Side-chain swaps in a nanobody modelled against an HxlR-type helix-turn-helix protein

An arginine projecting from a β-strand marked the site studied here, with a run of valines on one side and a helical surface on the other. The target was an HTH hxlR-type domain-containing protein from Bacillota, possibly a single domain of it, and the binder was a nanobody. All structures were computed, and every effect was judged from the modelled interface rather than measured.

Target sequence: MNEQTGGDENGKENAGASICEVLQILGAKWALLVLEGLLKGPQRFNQLQRNLAIVKTQSLTDTLRHLEKNGLVHREVFVTVPVTVEYSLTDKGKEFQIALMEMEKWVQKWGNPPAAESAI

Starting nanobody: QVQLQESGGGLVQAGESLRLSCAASGGTSSIELMGWFRQAPGKEREFVASILVKNGKKYAMDFVKGRFTISRDNSKNTLYLQMNSLKPEDTAVYYCAALTRDNNSDNEDDLFYWGQGTQVTVSS

Computed backbone of the complex, before any changes:
């Protein structure tokens, strides 16, 4: 029955396994912030830490390792003097940017503006 | 936590050879790079040579090129520095260093795990 599936809004619900994989990636508390922080390009750990000041050092380390295991972040060691370590998005991580943009659109539609800033 | 133990230092005459060893233990599966640094009296610690674990690619400073050879025995987690044609200016404390996946500092002292050092003295 090739036609049965023209009504495949249920096919998107069957992508629930895909949603579970996304939840696994986002299972690290700070995953979205770290991914967003790396959109600007490769960064050293201390640069990223400064930009994400609310993320404690150990939490940032754990999140970067988690994202690396899931193929979204790449850690590169450059043998320079001194040695440099950089974190960057993989192609998979860069493509996750599309999902982040949709989340931003959702927040723009449904989010509340700051009350103090709306006085103008 | 990675621990590093150097050995093989000592007193030698100019032109002689020494082989330094560095045994790594604890968390060694996370090591990405190992290397040798040295610190002569009254001088800053300086990089000598390193080797990347993933592909064995080696890097050495020009002042030791052709005289020193870095190598690593993956099965024993042991780093070596073969030092040939030693000169009095090679006199220093030699430090083994390891960079692991958990190292996350821009500061060199905090980026590496360090051994205690082994003294190499080259007399003329």

Numbering ran sequentially along each chain, not by an antibody scheme. The target's arginine, Arg75, began in a salt bridge with nanobody Glu32 and hydrogen-bonded to the CDR3 backbone. Every swap below was made in the nanobody, on the best design so far, called the current lead.

The L111M swap in CDR3 was predicted to be helpful. Methionine lay against target Val83, as leucine had. Elsewhere, nanobody Leu33, Lys57 and Met61 gained contact with target Val77, Val79 and Val81, respectively, while nanobody Tyr59 left Val79 and Asp102 lost its salt bridge to target Arg65. The flexible methionine may have let the binder settle differently on the valines. This mutant became the current lead.

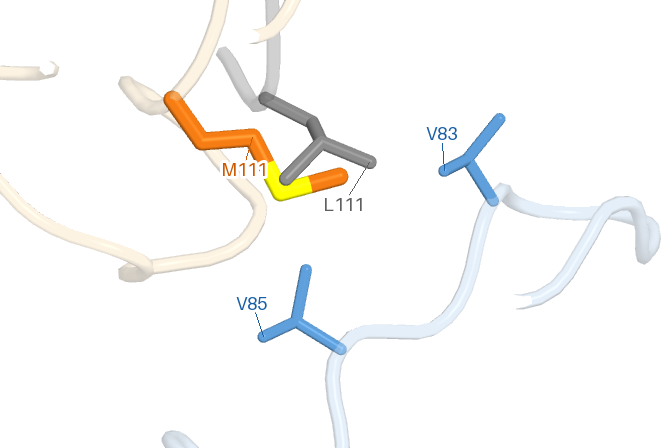
L111M beside target Val83 and Val85, with the old side chain gray, the new one orange and target residues blue. These views use one predicted model apiece and draw its polar contacts as dashes; the text follows the consensus of the predictions, so the two can differ.

S105D, also in CDR3, was predicted to be harmful. Serine had touched target Thr61, and aspartate additionally reached Phe45 and Thr57, but nanobody Met111 lost Val83. Placing a charge against an aromatic ring without a compensating partner probably carried a cost. Serine was retained.

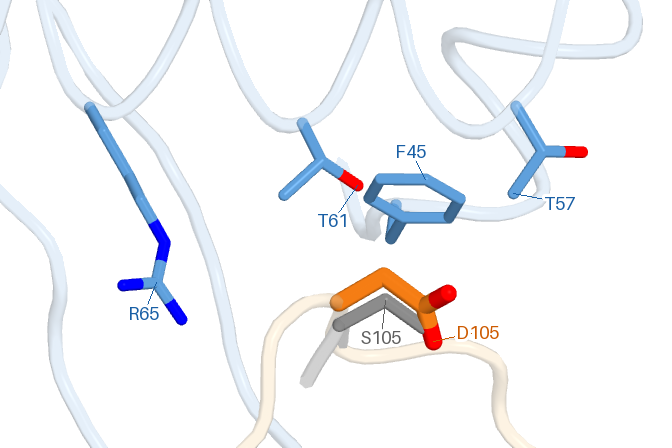
S105D with target Phe45, Thr57, Thr61 and Arg65.

For the CDR3 swap D106E, the prediction was harmless, with little change either way. In the current lead, aspartate lay against target Phe45, Val85 and Tyr87, forming a salt bridge with Arg75 and a hydrogen bond with Tyr87. Glutamate instead paired with Arg44 and hydrogen-bonded to Asn46 and the backbone of Phe45 and Asn46. Nanobody Tyr59 regained Val79, but Arg101 came close to the like charge of target Arg65. Gains and losses apparently cancelled, and the swap was not kept.

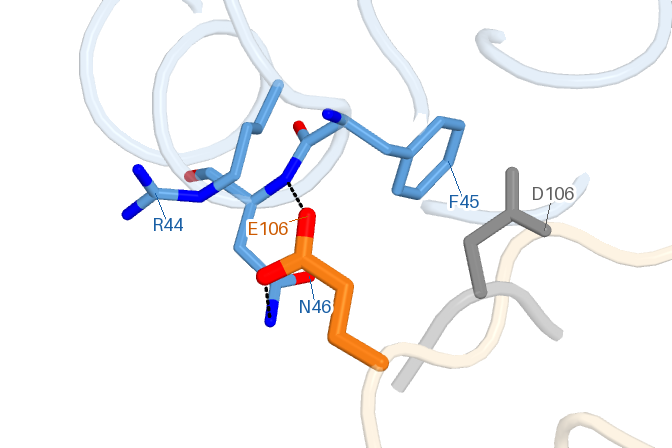
D106E with target Arg44, Phe45 and Asn46, the old binder overlaid on the new pose.

Together, the CDR3 swaps R101Q and N104V were predicted to be harmful. Position 101 only grazed the target with either side chain. Asn104 had brushed target Thr61 and Arg65, whereas valine rested on Phe45 and Thr61. Nanobody Asp102 recovered its salt bridge to Arg65, and Asn103 its backbone hydrogen bond to Arg75. These contacts did not explain the decline, and both swaps were dropped.

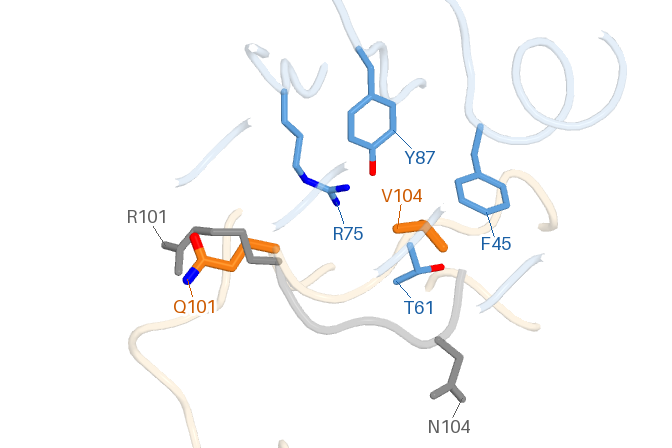
N104V and R101Q with target Phe45, Thr61, Arg75 and Tyr87, the old binder overlaid on the new pose.

A mutant combining Y59I in CDR2 with N104Y was predicted to be helpful. Isoleucine kept the contact with target Val81 and added Val79. Where asparagine had made only glancing contact, Tyr104 nestled among target Phe45, Thr61, Leu64, Arg65 and Tyr87 and hydrogen-bonded to Glu68. Nanobody Asp102 and Asn103 gained backbone hydrogen bonds to Arg65 and Arg75, respectively, although Met111 lost Val83. A ring with a polar tip seemed well matched to this partly nonpolar pocket, but the mutant could not separate the two contributions. Both swaps entered the current lead.

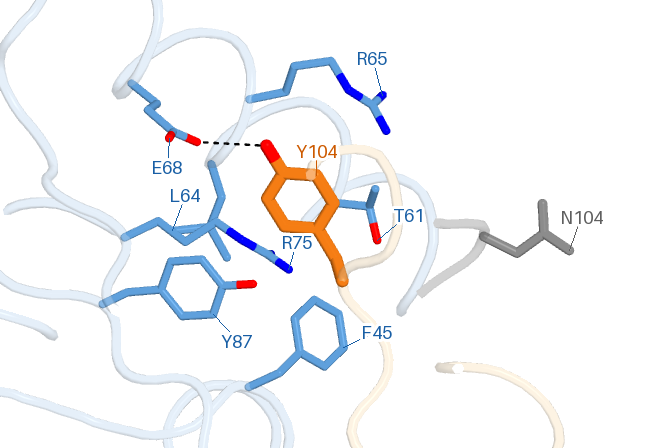
N104Y with target Phe45, Thr61, Leu64, Arg65, Glu68, Arg75 and Tyr87, the old binder overlaid on the new pose.

Pairing R101Y with Y104W was predicted to be very harmful. Tyr101, like arginine, scarcely reached target Arg75. Tryptophan touched the same pocket residues as tyrosine, plus Arg75, but traded the hydrogen bond to Glu68 for a backbone one to Tyr87. Nanobody Glu32 also stopped packing against Arg75. The larger ring may have crowded the site, though R101Y could have shared the blame. Neither swap was kept.

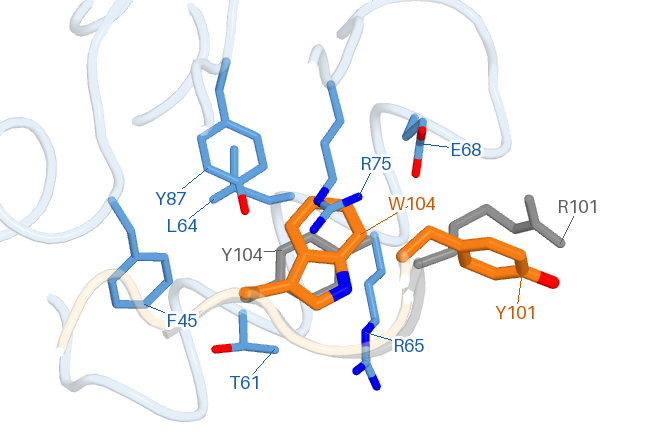
Y104W and R101Y with target Phe45, Thr61, Leu64, Arg65, Glu68, Arg75 and Tyr87.

The single swap Y104Q was predicted to be harmful. Glutamine retained target Phe45 and Thr61 and hydrogen-bonded to Arg75 and Tyr87, but no longer reached Leu64, Arg65 or Glu68. The backbone hydrogen bonds of nanobody Asp102 and Asn103 disappeared as well. New polar contacts apparently could not replace the ring, so tyrosine stayed.

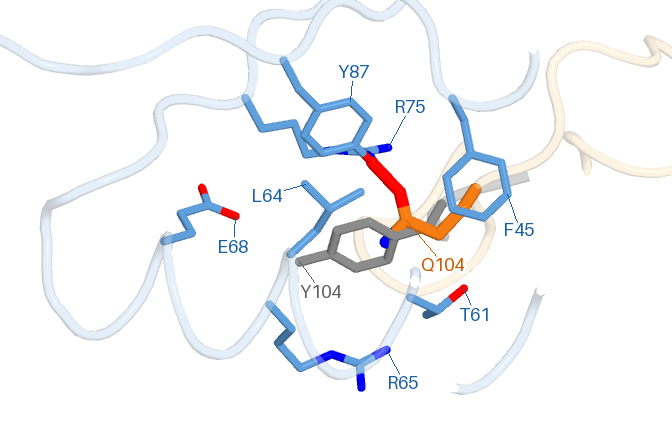
Y104Q with target Phe45, Thr61, Leu64, Arg65, Glu68, Arg75 and Tyr87.

With Y104V, the predicted effect was harmful. Valine touched target Phe45, Thr61 and Tyr87, with a backbone hydrogen bond to Tyr87, but fell short of Leu64, Arg65 and Glu68. Nanobody Glu32 lost its packing against Arg75. Nonpolar character alone seemed insufficient, and tyrosine was retained, probably offering the right combination of reach, shape and hydrogen bonding.

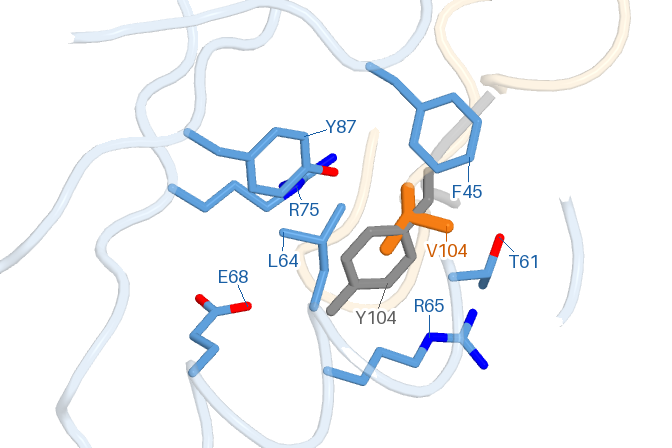
Y104V with target Phe45, Thr61, Leu64, Arg65, Glu68, Arg75 and Tyr87.

On its own, R101Q was predicted to be harmless, leaving the design about level. Both side chains merely skimmed target Arg75, so the charge appeared dispensable. This hinted that N104V had caused the earlier decline, although the background had differed. The current lead kept Arg101.

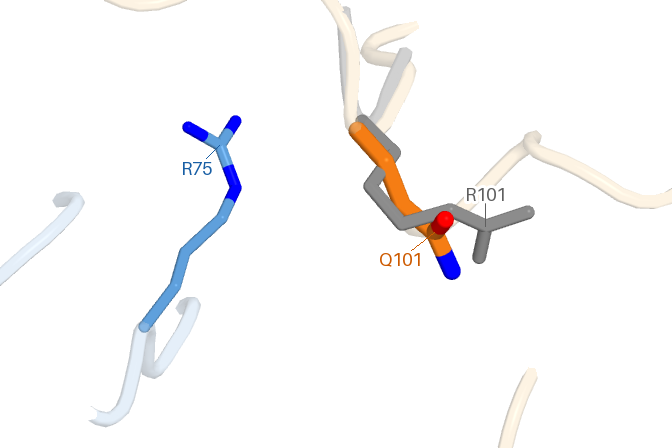
R101Q with target Arg75.

Introduced into the current lead with Tyr104 present, D106E was predicted to be helpful. Here aspartate already formed a salt bridge with target Arg44 and hydrogen bonds to the backbone of Phe45 and Asn46. Glutamate preserved these, packed against Arg44 and added a hydrogen bond to the Asn46 side chain, while nanobody Leu52 lost Val79. The extra methylene seemed to refine an existing arrangement, whereas earlier the same swap had exchanged one set of partners for another. Glu106 was carried forward.

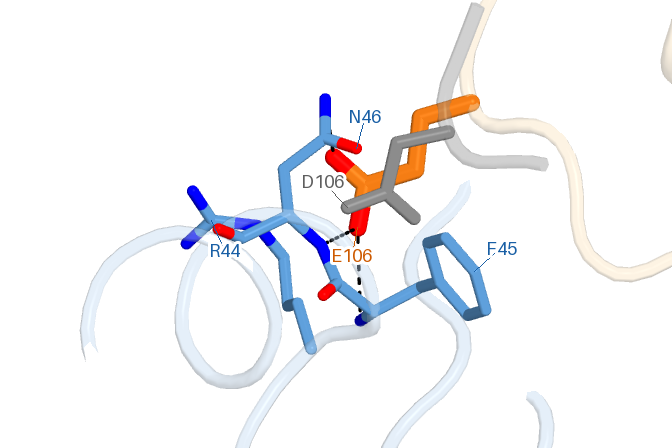
D106E with target Arg44, Phe45 and Asn46.

The CDR3 swap L99W was predicted to be strongly harmful. Leucine had rested on target Val77, but tryptophan lay on Val83 and Val85. Nanobody Glu32 and Leu33 both lost Val77, and Glu32 no longer packed against Arg75. New contacts from nanobody Tyr104 and Ser105 did not compensate. The bulky ring probably pushed CDR1 away from the strand, and leucine was kept.

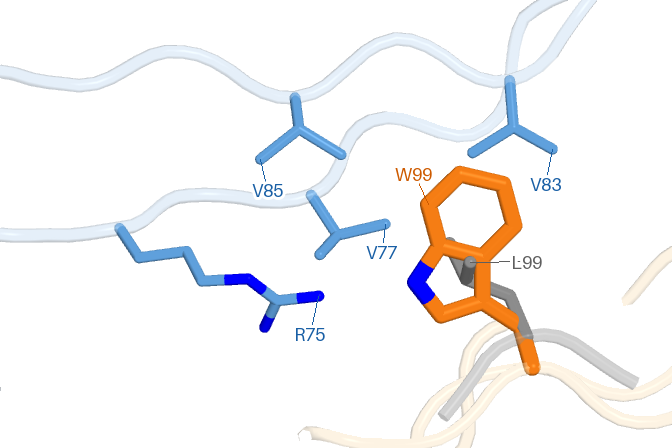
L99W with target Arg75, Val77, Val83 and Val85.

Combining L99R with D102L was predicted to be severely harmful. Leu99 had contacted target Val77 and Asp102 had lightly touched Arg65, but the mutant could not be placed on the target with confidence, so no new contacts could be read. A long, charged residue among valines was a plausible cause, though neither swap was tested alone. Both were discarded.

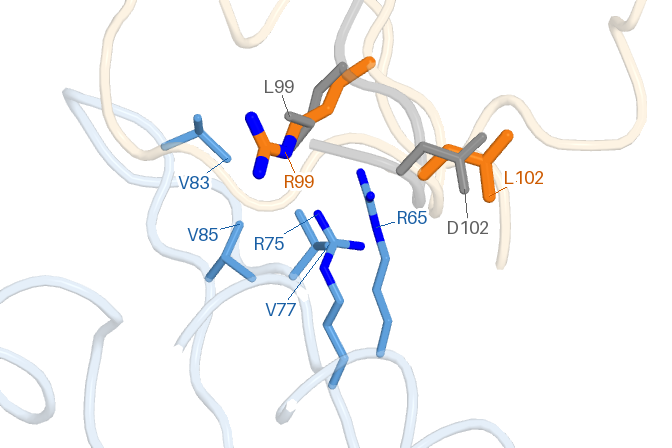
L99R and D102L with target Arg65, Arg75, Val77, Val83 and Val85.

D102E was predicted to be harmless, with no clear gain. Glutamate made a backbone hydrogen bond to target Arg65, which aspartate had only brushed. Acid length seemed unimportant here, and Asp102 remained.

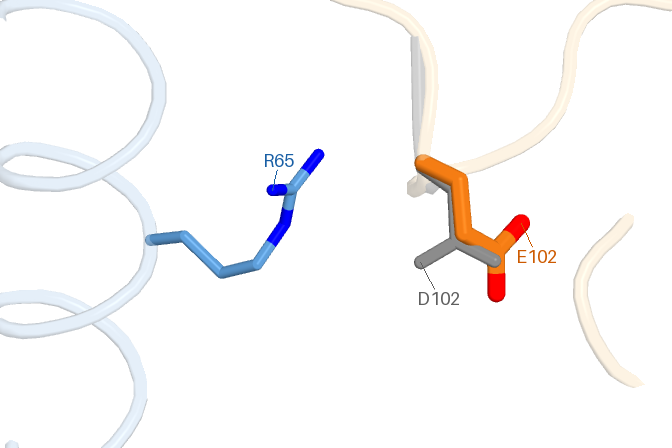
D102E with target Arg65.

For E106L, the prediction was very harmful. Leucine kept contact with target Phe45 but lost the salt bridge to Arg44 and all of glutamate's hydrogen bonds. Packing against target Arg75 also passed from nanobody Glu32 to Tyr104. A nonpolar side chain could not satisfy the arginine or the backbone amides, which likely explained the drop. Glutamate was retained.

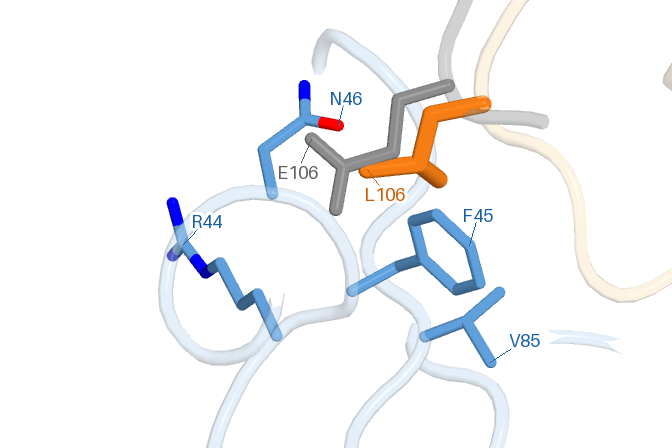
E106L with target Arg44, Phe45, Asn46 and Val85.

The CDR3 swap N103R was predicted to be harmless, leaving matters much as they were. Both residues hydrogen-bonded to target Arg75 through the backbone, which presumably made the side chain incidental. The swap was not adopted.

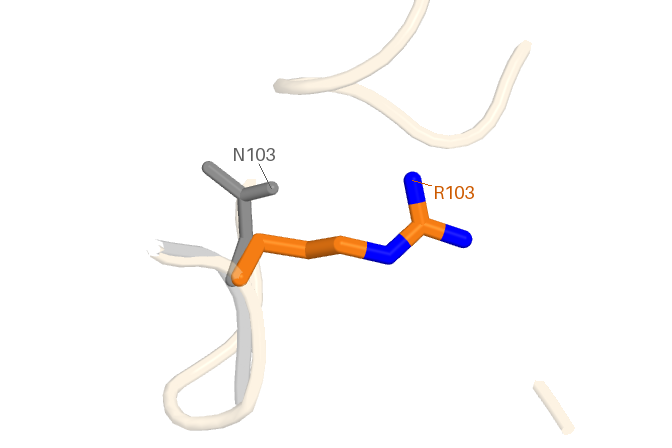
N103R, with no target residue near enough to be drawn.

E32Y in CDR1 together with F112R in CDR3 was predicted to be severely harmful. Glu32 had paired with target Arg75 and touched Val77, while Phe112 had covered Val83. The mutant yielded no reliable model of the complex. It removed a complementary charge and put a charge in place of a nonpolar contact, and either might have been responsible. Neither swap was kept.

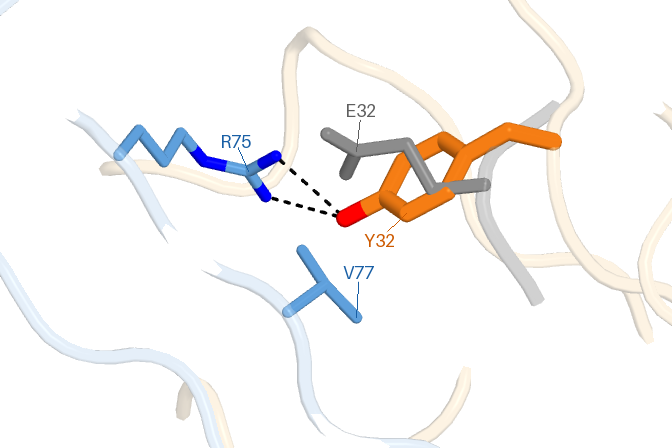
E32Y with target Arg75 and Val77.

The best design overall carried Y59I, N104Y, D106E and L111M. It was predicted to be far better than the starting nanobody, and its interface was modelled with confidence.

Final nanobody: QVQLQESGGGLVQAGESLRLSCAASGGTSSIELMGWFRQAPGKEREFVASILVKNGKKIAMDFVKGRFTISRDNSKNTLYLQMNSLKPEDTAVYYCAALTRDNYSENEDDMFYWGQGTQVTVSS

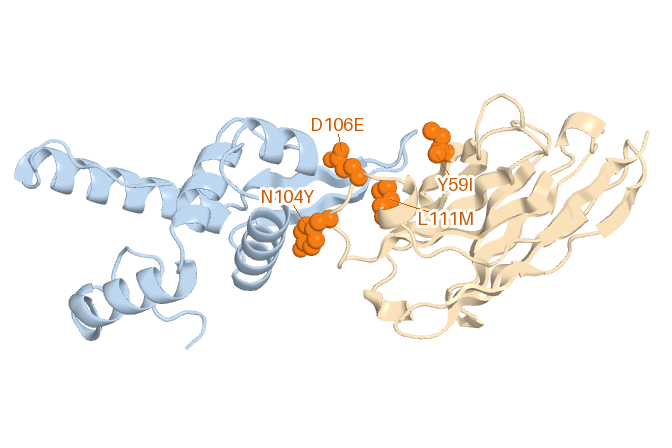
The final complex, with the target pale blue, the binder pale orange and the side chains that differ from the start as orange spheres.

The predictions favored a binder with tyrosine at 104, filling the pocket around target Phe45, Leu64 and Tyr87 and hydrogen-bonding to Glu68. They favored an acid at 106, preferably glutamate once Tyr104 was present, to engage target Arg44, Asn46 and the adjacent backbone. Target Val77, Val79, Val81 and Val83 were covered mainly by nonpolar binder residues, including Leu33, Phe47, Ile59, Leu99, Met111 and Phe112. Target Arg75 was held by binder Glu32 and the backbone at 100 and 103, and Glu76 by Lys54, although these pairings were not tested in isolation. Binder positions 101 to 103 tolerated the single swaps tried. The models disfavored smaller residues at 104, tryptophan at 99, aspartate at 105 and leucine at 106. Less certainly, because the evidence came from paired swaps, they argued against tryptophan at 104, arginine at 99 or 112, and loss of the acid at 32.